# Design review: a minibinder against isopentenyl-diphosphate delta-isomerase

Target sequence: MLYSEHVVLVDEQDNILGIEDKLKAHNSNTPLHRGFSVFLFNSKKEFLIQKRSLLKKTWGGFWSNSFCGHPQINETYEQAVYRHAKFELGLVNLQEVYFIANYRYKFAINNIVENEICPIYLALSDDIIKINEQEVAEVKLFKWQGFKLYIEEYSENFSPWCKEELKILENNEIFKKFMDSSL

Starting minibinder, 64 residues: MPLRVEIVIRYDDGKYYIFVIEYFIDNDDDIKLIDVYTELSEREMERTVEEVKREYPDAEVIYR

In silico complex, binder last:
């Protein structure tokens, strides 16, 4: 909370090495840093996807999972999840937050690299969504099977981590139980 | 630039899904998802296609 617009640099074992300005860090040689990804559902088991703002340095205008972000130096991953839920989507409450799996990725677009240790979370909220247009261009809700068919049909319009994370999520027991339960 | 609307229909496990897509004919990388309809019966799917075509008379209907 004392810092803004930075990323936390880490080694492959998630040991903290320092911090770097967010914009400066993201270039053709982006150092490994902390991120996270959230797959957000409401109590009707509708999945939220976001279209990233065109102002985003990487994958602007692409569809992606509900939201992602970068933890700050004095923040846990879960604290960053709550902060970004509010910052990007105006969500005051996350009724449930579950860690799903560790994930690590490195992707490039237009000579800009994303390079993250990026744990995956499942979240539940019934709050009214109020997008931050600086971060989020658009959101849509899908029944899960509808989302799977949509991303299959238009896979080139989705962030690459969303596609990989989807496979991890679907094979995870916490997610399977979540989708099988009555809410 | 001319805009094109497509009504994309998928069938999966007894249910129909409709994606209503808008894009420029010269730029198929910049698509817009206008609407999505999920878990429709055949009758609901047919009705939905008719409704969307009233708003977008030139929409192409595509079965995938």
């Amino acid at each position: 909370m004392l810092y803004s617009e930075h990323v936390v640099l880490v080694d492959e074992q998630d040991n903290i090495l320092g911090i770097e300005d967010k914009l400066k860090a993201h270039n053709s040689n982006t150092p490994l840093h902390r991120g996270f990804s959230v797959f957000l559902f409401n109590s009707k088991k509708e999945f939220l996807i976001q279209k990233r703002s065109l102002l985003k340095k990487t994958w602007g205008g692409f569809w992606s999972n509900s939201f992602c972000g970068h933890p700050q130096i004095n923040e846990t991953y879960e604290q960053a999840v709550y902060r970004h839920a509010k910052f990007e989507l105006g969500l005051v409450n996350l009724q449930e937050v579950y860690f799903i799996a560790n994930y690590r990725y490195k992707f490039a677009i237009n000579n800009i690299v994303e390079n993250e240790i990026c744990p995956i979370y499942l979240a539940l909220s019934d709050d009214i969504i109020k997008i931050n247009e600086q971060e989020v261009a658009e959101v849509k809700l899908f029944k899960w099977q509808g989302f799977k068919l949509y991303i299959e049909e238009y896979s080139e319009n989705f962030s690459p981590w969303c596609k990989e994370e989807l496979k991890i999520l679907e094979n995870n027991e916490i997610f399977k139980k979540f989708m099988d339960s009555s809410l | 630039m001319p805009l094109r609307v497509e009504i994309v229909i998928r069938y999966d496990d007894g249910k129909y899904y409709i994606f209503v897509i808008e894009y420029f004919i010269d730029n198929d990388d910049d698509i817009k998802l206008i609407d999505v309809y999920t878990e429709l019966s055949e009758r609901e799917m047919e009705r939905t296609v008719e409704e969307v075509k009233r708003e977008y008379p030139d929409a192409e209907v595509i079965y995938r």

All structures and outcomes here are computed predictions, not experimental measurements.

## 1. Asp28→Asn

The predicted effect of Asp28→Asn on binding, judged against the starting design, is a large reduction. This binder loop residue has no steady target contact, yet the variant cannot be placed reliably on the target. The contacts do not explain why, and Asp28 stays.

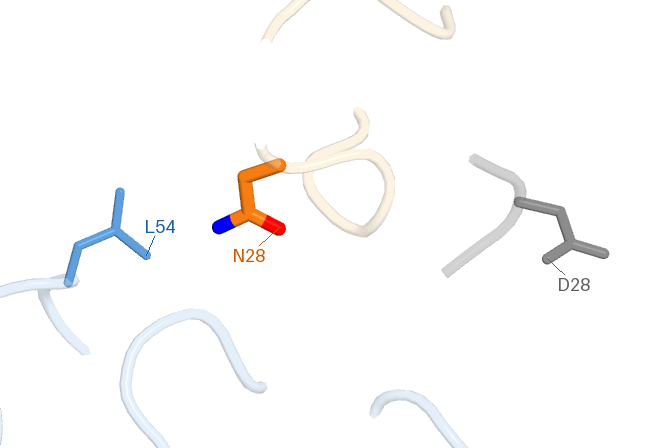
Asp28→Asn overlaid on the earlier pose near target Leu54, with the old side chain gray, the new one orange and target residues blue. Each close-up shows one of several predicted models, with close polar atoms joined by dashes; the description keeps to bonds found in a majority of the models.

## 2. Arg10→Thr

The binder receives Arg10→Thr, and predicted binding declines sharply. On the first strand, Arg10 lies against target Leu149 and forms salt bridges with target Glu152 and Glu153. Threonine has neither the reach nor the charge, which probably explains why no dependable complex emerges. Arg10 stays.

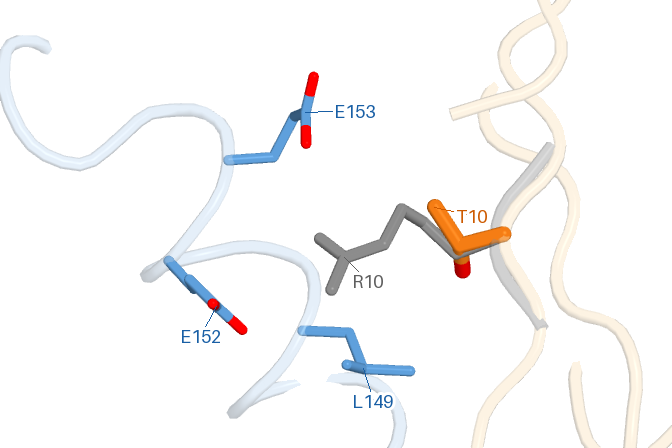
Arg10→Thr overlaid on the earlier pose, with target Leu149, Glu152 and Glu153.

## 3. Ile21→Leu

The Ile21→Leu candidate is predicted to bind far less tightly than the working design, which is still the starting sequence. Ile21, on the second strand, meets target Tyr154, while the leucine version has no well-defined binding mode. Leucine branches farther from the backbone, which may suit the strand or the available space less well.

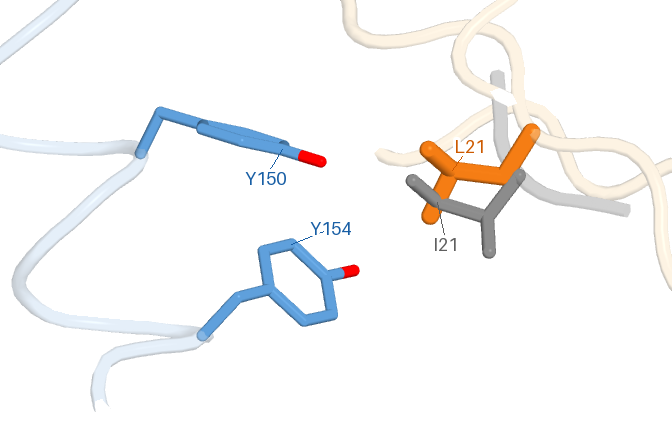
Ile21→Leu with target Tyr150 and Tyr154.

## 4. Phe19→Leu

For Phe19→Leu, we would expect much weaker binding than the working design's. Phe19, also on the second strand, rests against Leu149 and Tyr150 of a target helix. With leucine the placement becomes uncertain, suggesting that this patch needs the broad, flat ring.

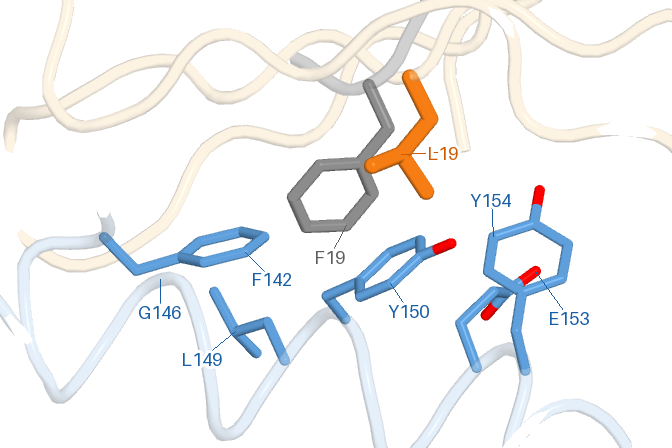
Phe19→Leu with target residues including Phe142, Leu149 and Tyr150.

## 5. Arg10→Leu/Phe19→Leu

Predicted affinity after Arg10→Leu/Phe19→Leu is greatly reduced. The pair removes both the arginine's salt bridges and the ring beside target Leu149 and Tyr150, and no credible arrangement is found. Phe19→Leu is already damaging alone, so the cost of leucine at position 10 is unknown. Neither edit is kept.

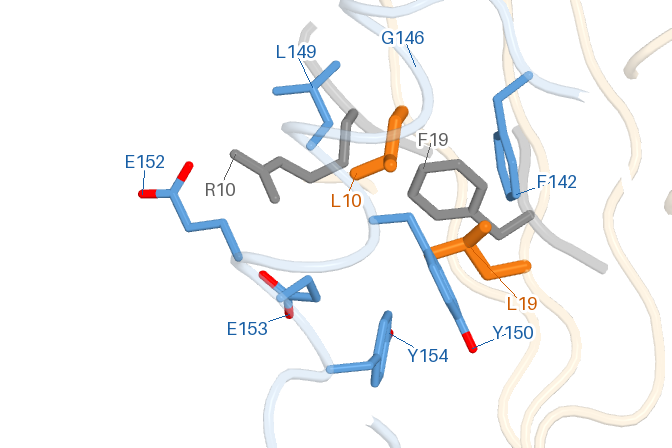
Arg10→Leu/Phe19→Leu with target residues including Leu149, Tyr150, Glu152 and Glu153.

## 6. Arg10→Glu/Leu33→Ile

The modelled effect of Arg10→Glu/Leu33→Ile is a large loss of binding. Glutamate would put a negative charge beside target Glu152 and Glu153. Isoleucine reshapes a third-strand residue that nestles among target Trp63, Lys140, Phe142 and Tyr150. Either could account for the unresolved binding mode, and both are dropped.

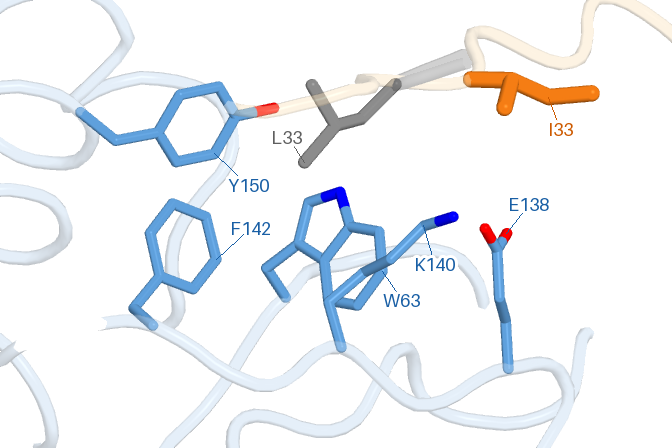
Leu33→Ile overlaid on the earlier pose, with target residues including Trp63, Lys140, Phe142 and Tyr150.

## 7. Asp12→Ala/Ile31→Val

With Asp12→Ala/Ile31→Val, predicted binding falls steeply. Binder Asp12 hydrogen-bonds to target Gln145 and touches Leu149. Binder Ile31, in a loop, leans on target Tyr154 and Asn157 and makes a backbone hydrogen bond to Lys51. Both side chains shrink and the complex becomes uncertain, but this candidate cannot separate their effects. The working design stands.

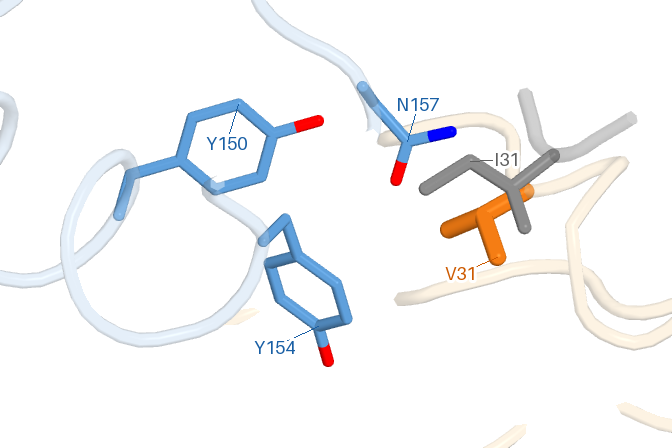
Ile31→Val with target Tyr150, Tyr154 and Asn157.

## 8. Ile9→Val/Ile31→Thr

The Ile9→Val/Ile31→Thr candidate is predicted to bind about as tightly as the working design. Binder position 9 makes no steady target contact with either residue. Thr31 gives up the packing with target Tyr154 and Asn157, but keeps the backbone bond to Lys51 and adds another hydrogen bond to it. Binder Asp29 also loses its backbone bond to Asn157. The polar gain may offset these losses, and neither edit is carried forward.

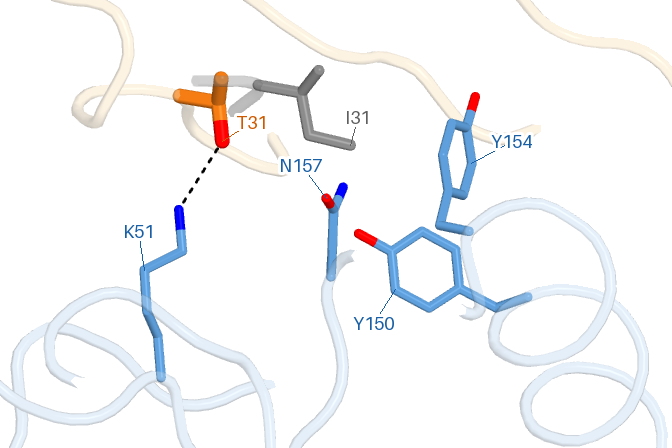
Ile31→Thr with target Lys51, Tyr150, Tyr154 and Asn157.

## 9. Asp29→Asn

For Asp29→Asn, we would expect far weaker binding. In the binder loop, Asp29 makes a backbone hydrogen bond to target Asn157 and sits near the like charge of target Glu156. Removing that charge should relieve repulsion, yet the variant finds no reliable position. The contacts leave this unexplained, and the edit is dropped.

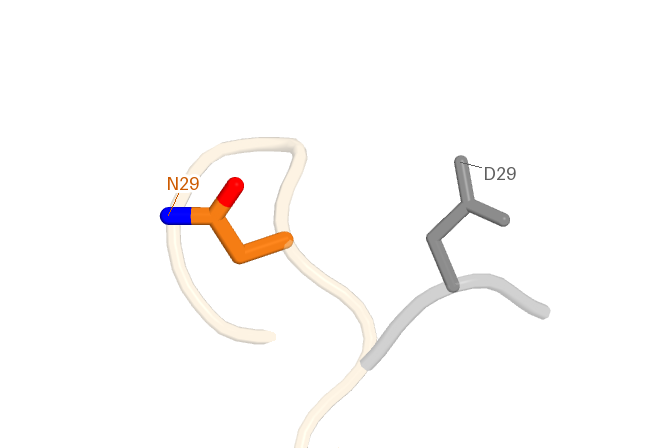
Asp29→Asn overlaid on the earlier pose, with no target residue close enough to draw.

## 10. Asp29→Ser

Predicted affinity after Asp29→Ser is improved. Serine keeps the backbone bond to target Asn157 and ends the like-charge approach to Glu156. Asparagine is also neutral and fares badly, so charge cannot be the whole explanation, and serine's small size may suit the loop. This candidate becomes the working design.

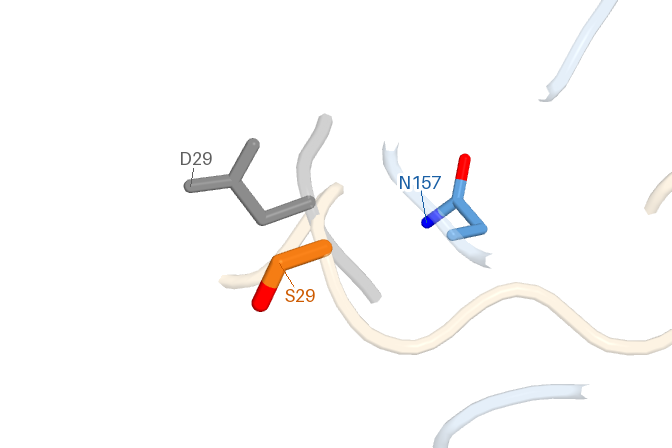
Asp29→Ser with target Asn157.

## 11. Ile21→Val

The predicted effect of Ile21→Val, judged against the new working design, is an improvement. Ile21 now touches target Tyr150 and Tyr154, and valine keeps only Tyr154. Binder Glu6 gains a hydrogen bond and close contact with that tyrosine, while binder Leu33 loses a backbone bond to target Lys140. Unlike leucine, valine retains the beta branch that strands favor, and its smaller size may let Glu6 approach. Val21 is carried forward.

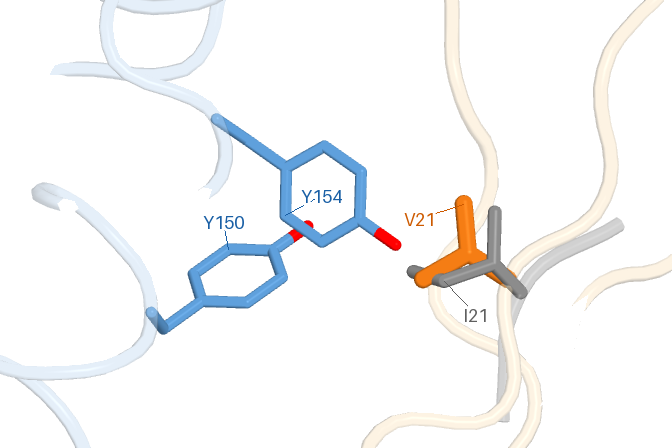
Ile21→Val with target Tyr150 and Tyr154.

## 12. Ile31→Val

Ile31→Val is made on its own, and predicted binding declines sharply. Ile31 fits against target Trp63, Tyr154 and Asn157 and holds the backbone bond to Lys51, whereas valine only grazes Tyr154 and Asn157. Binder Glu6 loses its hold on Tyr154, and binder Asp28 its backbone bond to Asn157. Valine probably underfills the site without the compensating hydrogen bond that the similarly sized threonine offers. Ile31 stays.

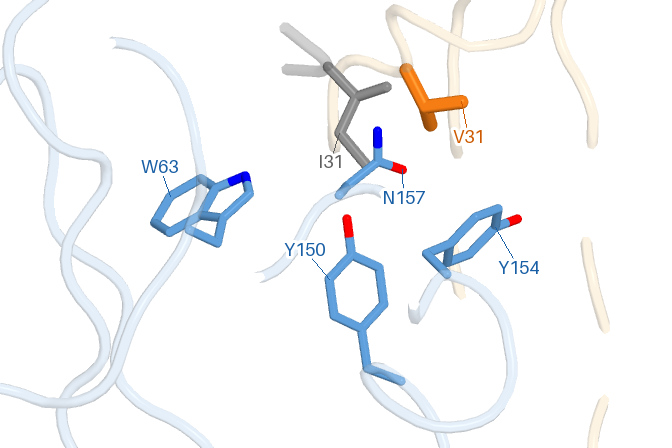
Ile31→Val with target Trp63, Tyr150, Tyr154 and Asn157.

## 13. Thr38→Glu/Glu60→Lys

The Thr38→Glu/Glu60→Lys candidate is predicted to bind more tightly than the working design. On the third strand, Thr38 only brushes target Lys143 and Gly146. The longer glutamate lies along target Phe142 and Lys143 and hydrogen-bonds to the Lys143 backbone. Binder Phe19 trades target Tyr154 for Phe142, while binder Ile31 gains a backbone bond to target Trp63 and binder Leu33 gains contact with it.

Position 60, on the fourth strand, has no steady target contact before or after. Glu38 is therefore the likelier contributor, but neither edit is tested alone. Both enter the working design.

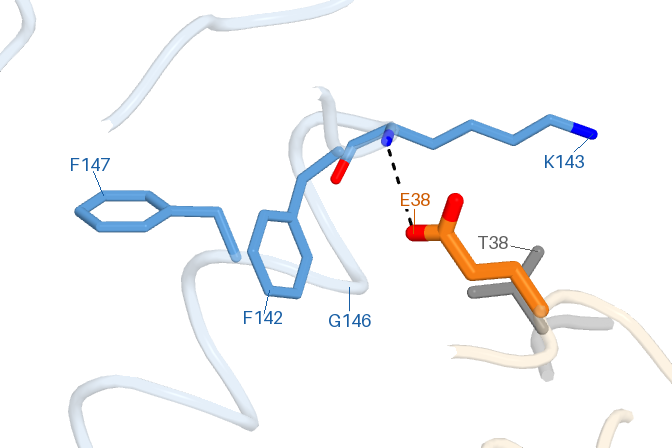
Thr38→Glu with target Phe142, Lys143, Gly146 and Phe147.

## 14. Ile31→Tyr/Arg64→His

For Ile31→Tyr/Arg64→His, we would expect much weaker binding. Tyrosine may be too bulky for the space Ile31 occupies among target Trp63, Tyr154 and Asn157. Histidine, shorter and mostly neutral, is unlikely to preserve terminal Arg64's salt bridge with target Glu153. The pair yields no trustworthy complex, the individual effects are unknown, and both are dropped.

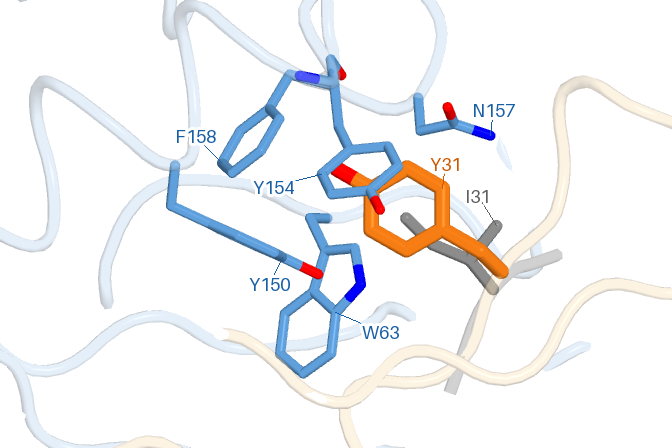
Ile31→Tyr overlaid on the earlier pose, with target residues including Trp63, Tyr154 and Asn157.

## 15. Phe19→Tyr

Predicted affinity after Phe19→Tyr is greatly reduced. Phe19 now sits among target Phe142, Leu149 and Tyr150, and adding a hydroxyl leaves the binder's placement unsettled. Together with the leucine result, this suggests a snug, nonpolar site that needs a ring but has no room for a polar tip. Phe19 stays.

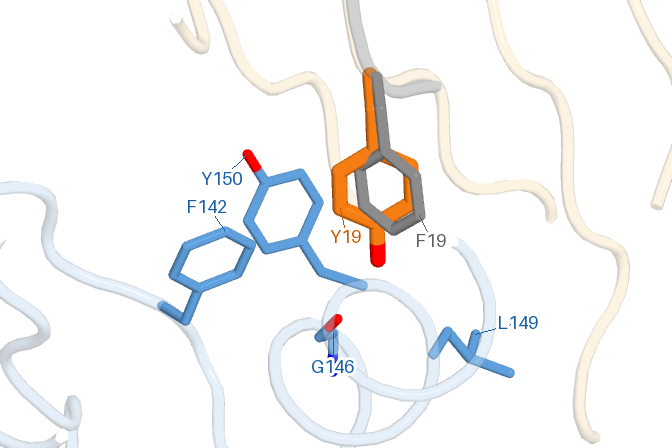
Phe19→Tyr overlaid on the earlier pose, with target Phe142, Gly146, Leu149 and Tyr150.

## 16. Glu42→Arg

The predicted effect of Glu42→Arg on binding is about neutral. Neither residue makes steady target contact from this position in the binder's helix, which probably explains why reversing the charge matters little. The edit is not kept.

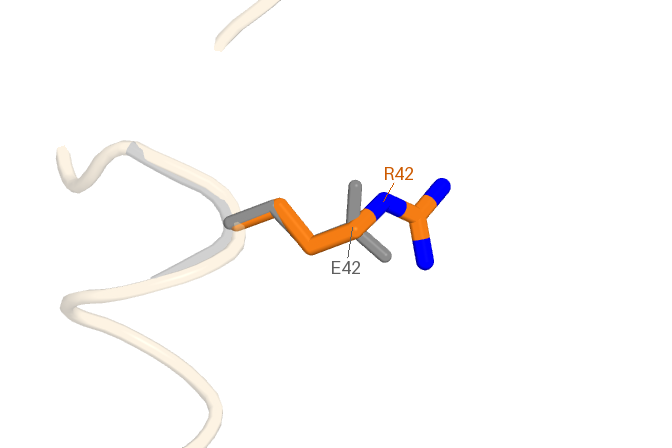
Glu42→Arg, with no target residue close enough to draw.

## The final design and what the target favors

The best design is candidate 13, carrying Ile21→Val/Asp29→Ser/Thr38→Glu/Glu60→Lys. It is predicted to bind far better than the start, with a confidently modelled interface.

Final sequence: MPLRVEIVIRYDDGKYYIFVVEYFIDNDSDIKLIDVYEELSEREMERTVEEVKREYPDAKVIYR

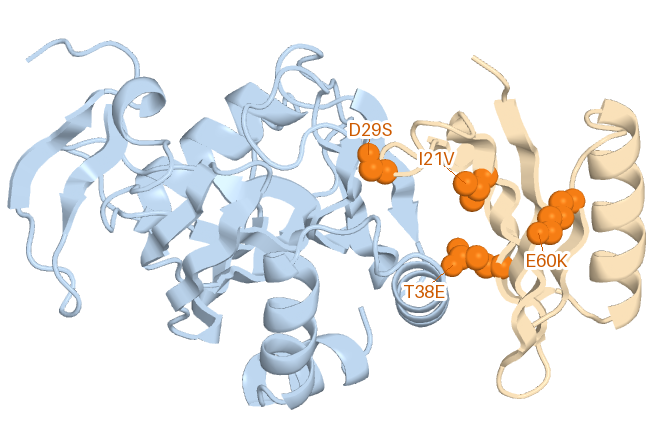
The final complex, with the target pale blue, the binder pale orange and side chains that differ from the start as orange spheres.

The predictions favor a closely fitted nonpolar center. Binder position 19 wants phenylalanine against target Phe142, Leu149 and Tyr150, and position 21 a small, beta-branched valine against Tyr154. Position 31 favors isoleucine among target Trp63, Tyr154 and Asn157, though threonine appears tolerated alongside Ile9→Val. Binder Leu33 covers target Trp63, Lys140, Phe142 and Tyr150, but is never edited alone.

Around that center, the models favor matched polar partners. Binder Arg10 supplies a long, positive side chain for target Glu152 and Glu153, with Arg64 also pairing with Glu153. Binder Glu38 and Glu39 engage target Lys143, binder Asp30 pairs with Lys51, and binder Glu6 and Asp12 hydrogen-bond to Tyr154 and Gln145 respectively. In the loop, Asp28 and a small Ser29 make backbone bonds to target Asn157.

The predictions argue against threonine at binder position 10, leucine or tyrosine at 19, leucine at 21, asparagine at 28 or 29, and valine at 31. Most of these look conservative, so chemical similarity is a poor guide to what this interface accepts.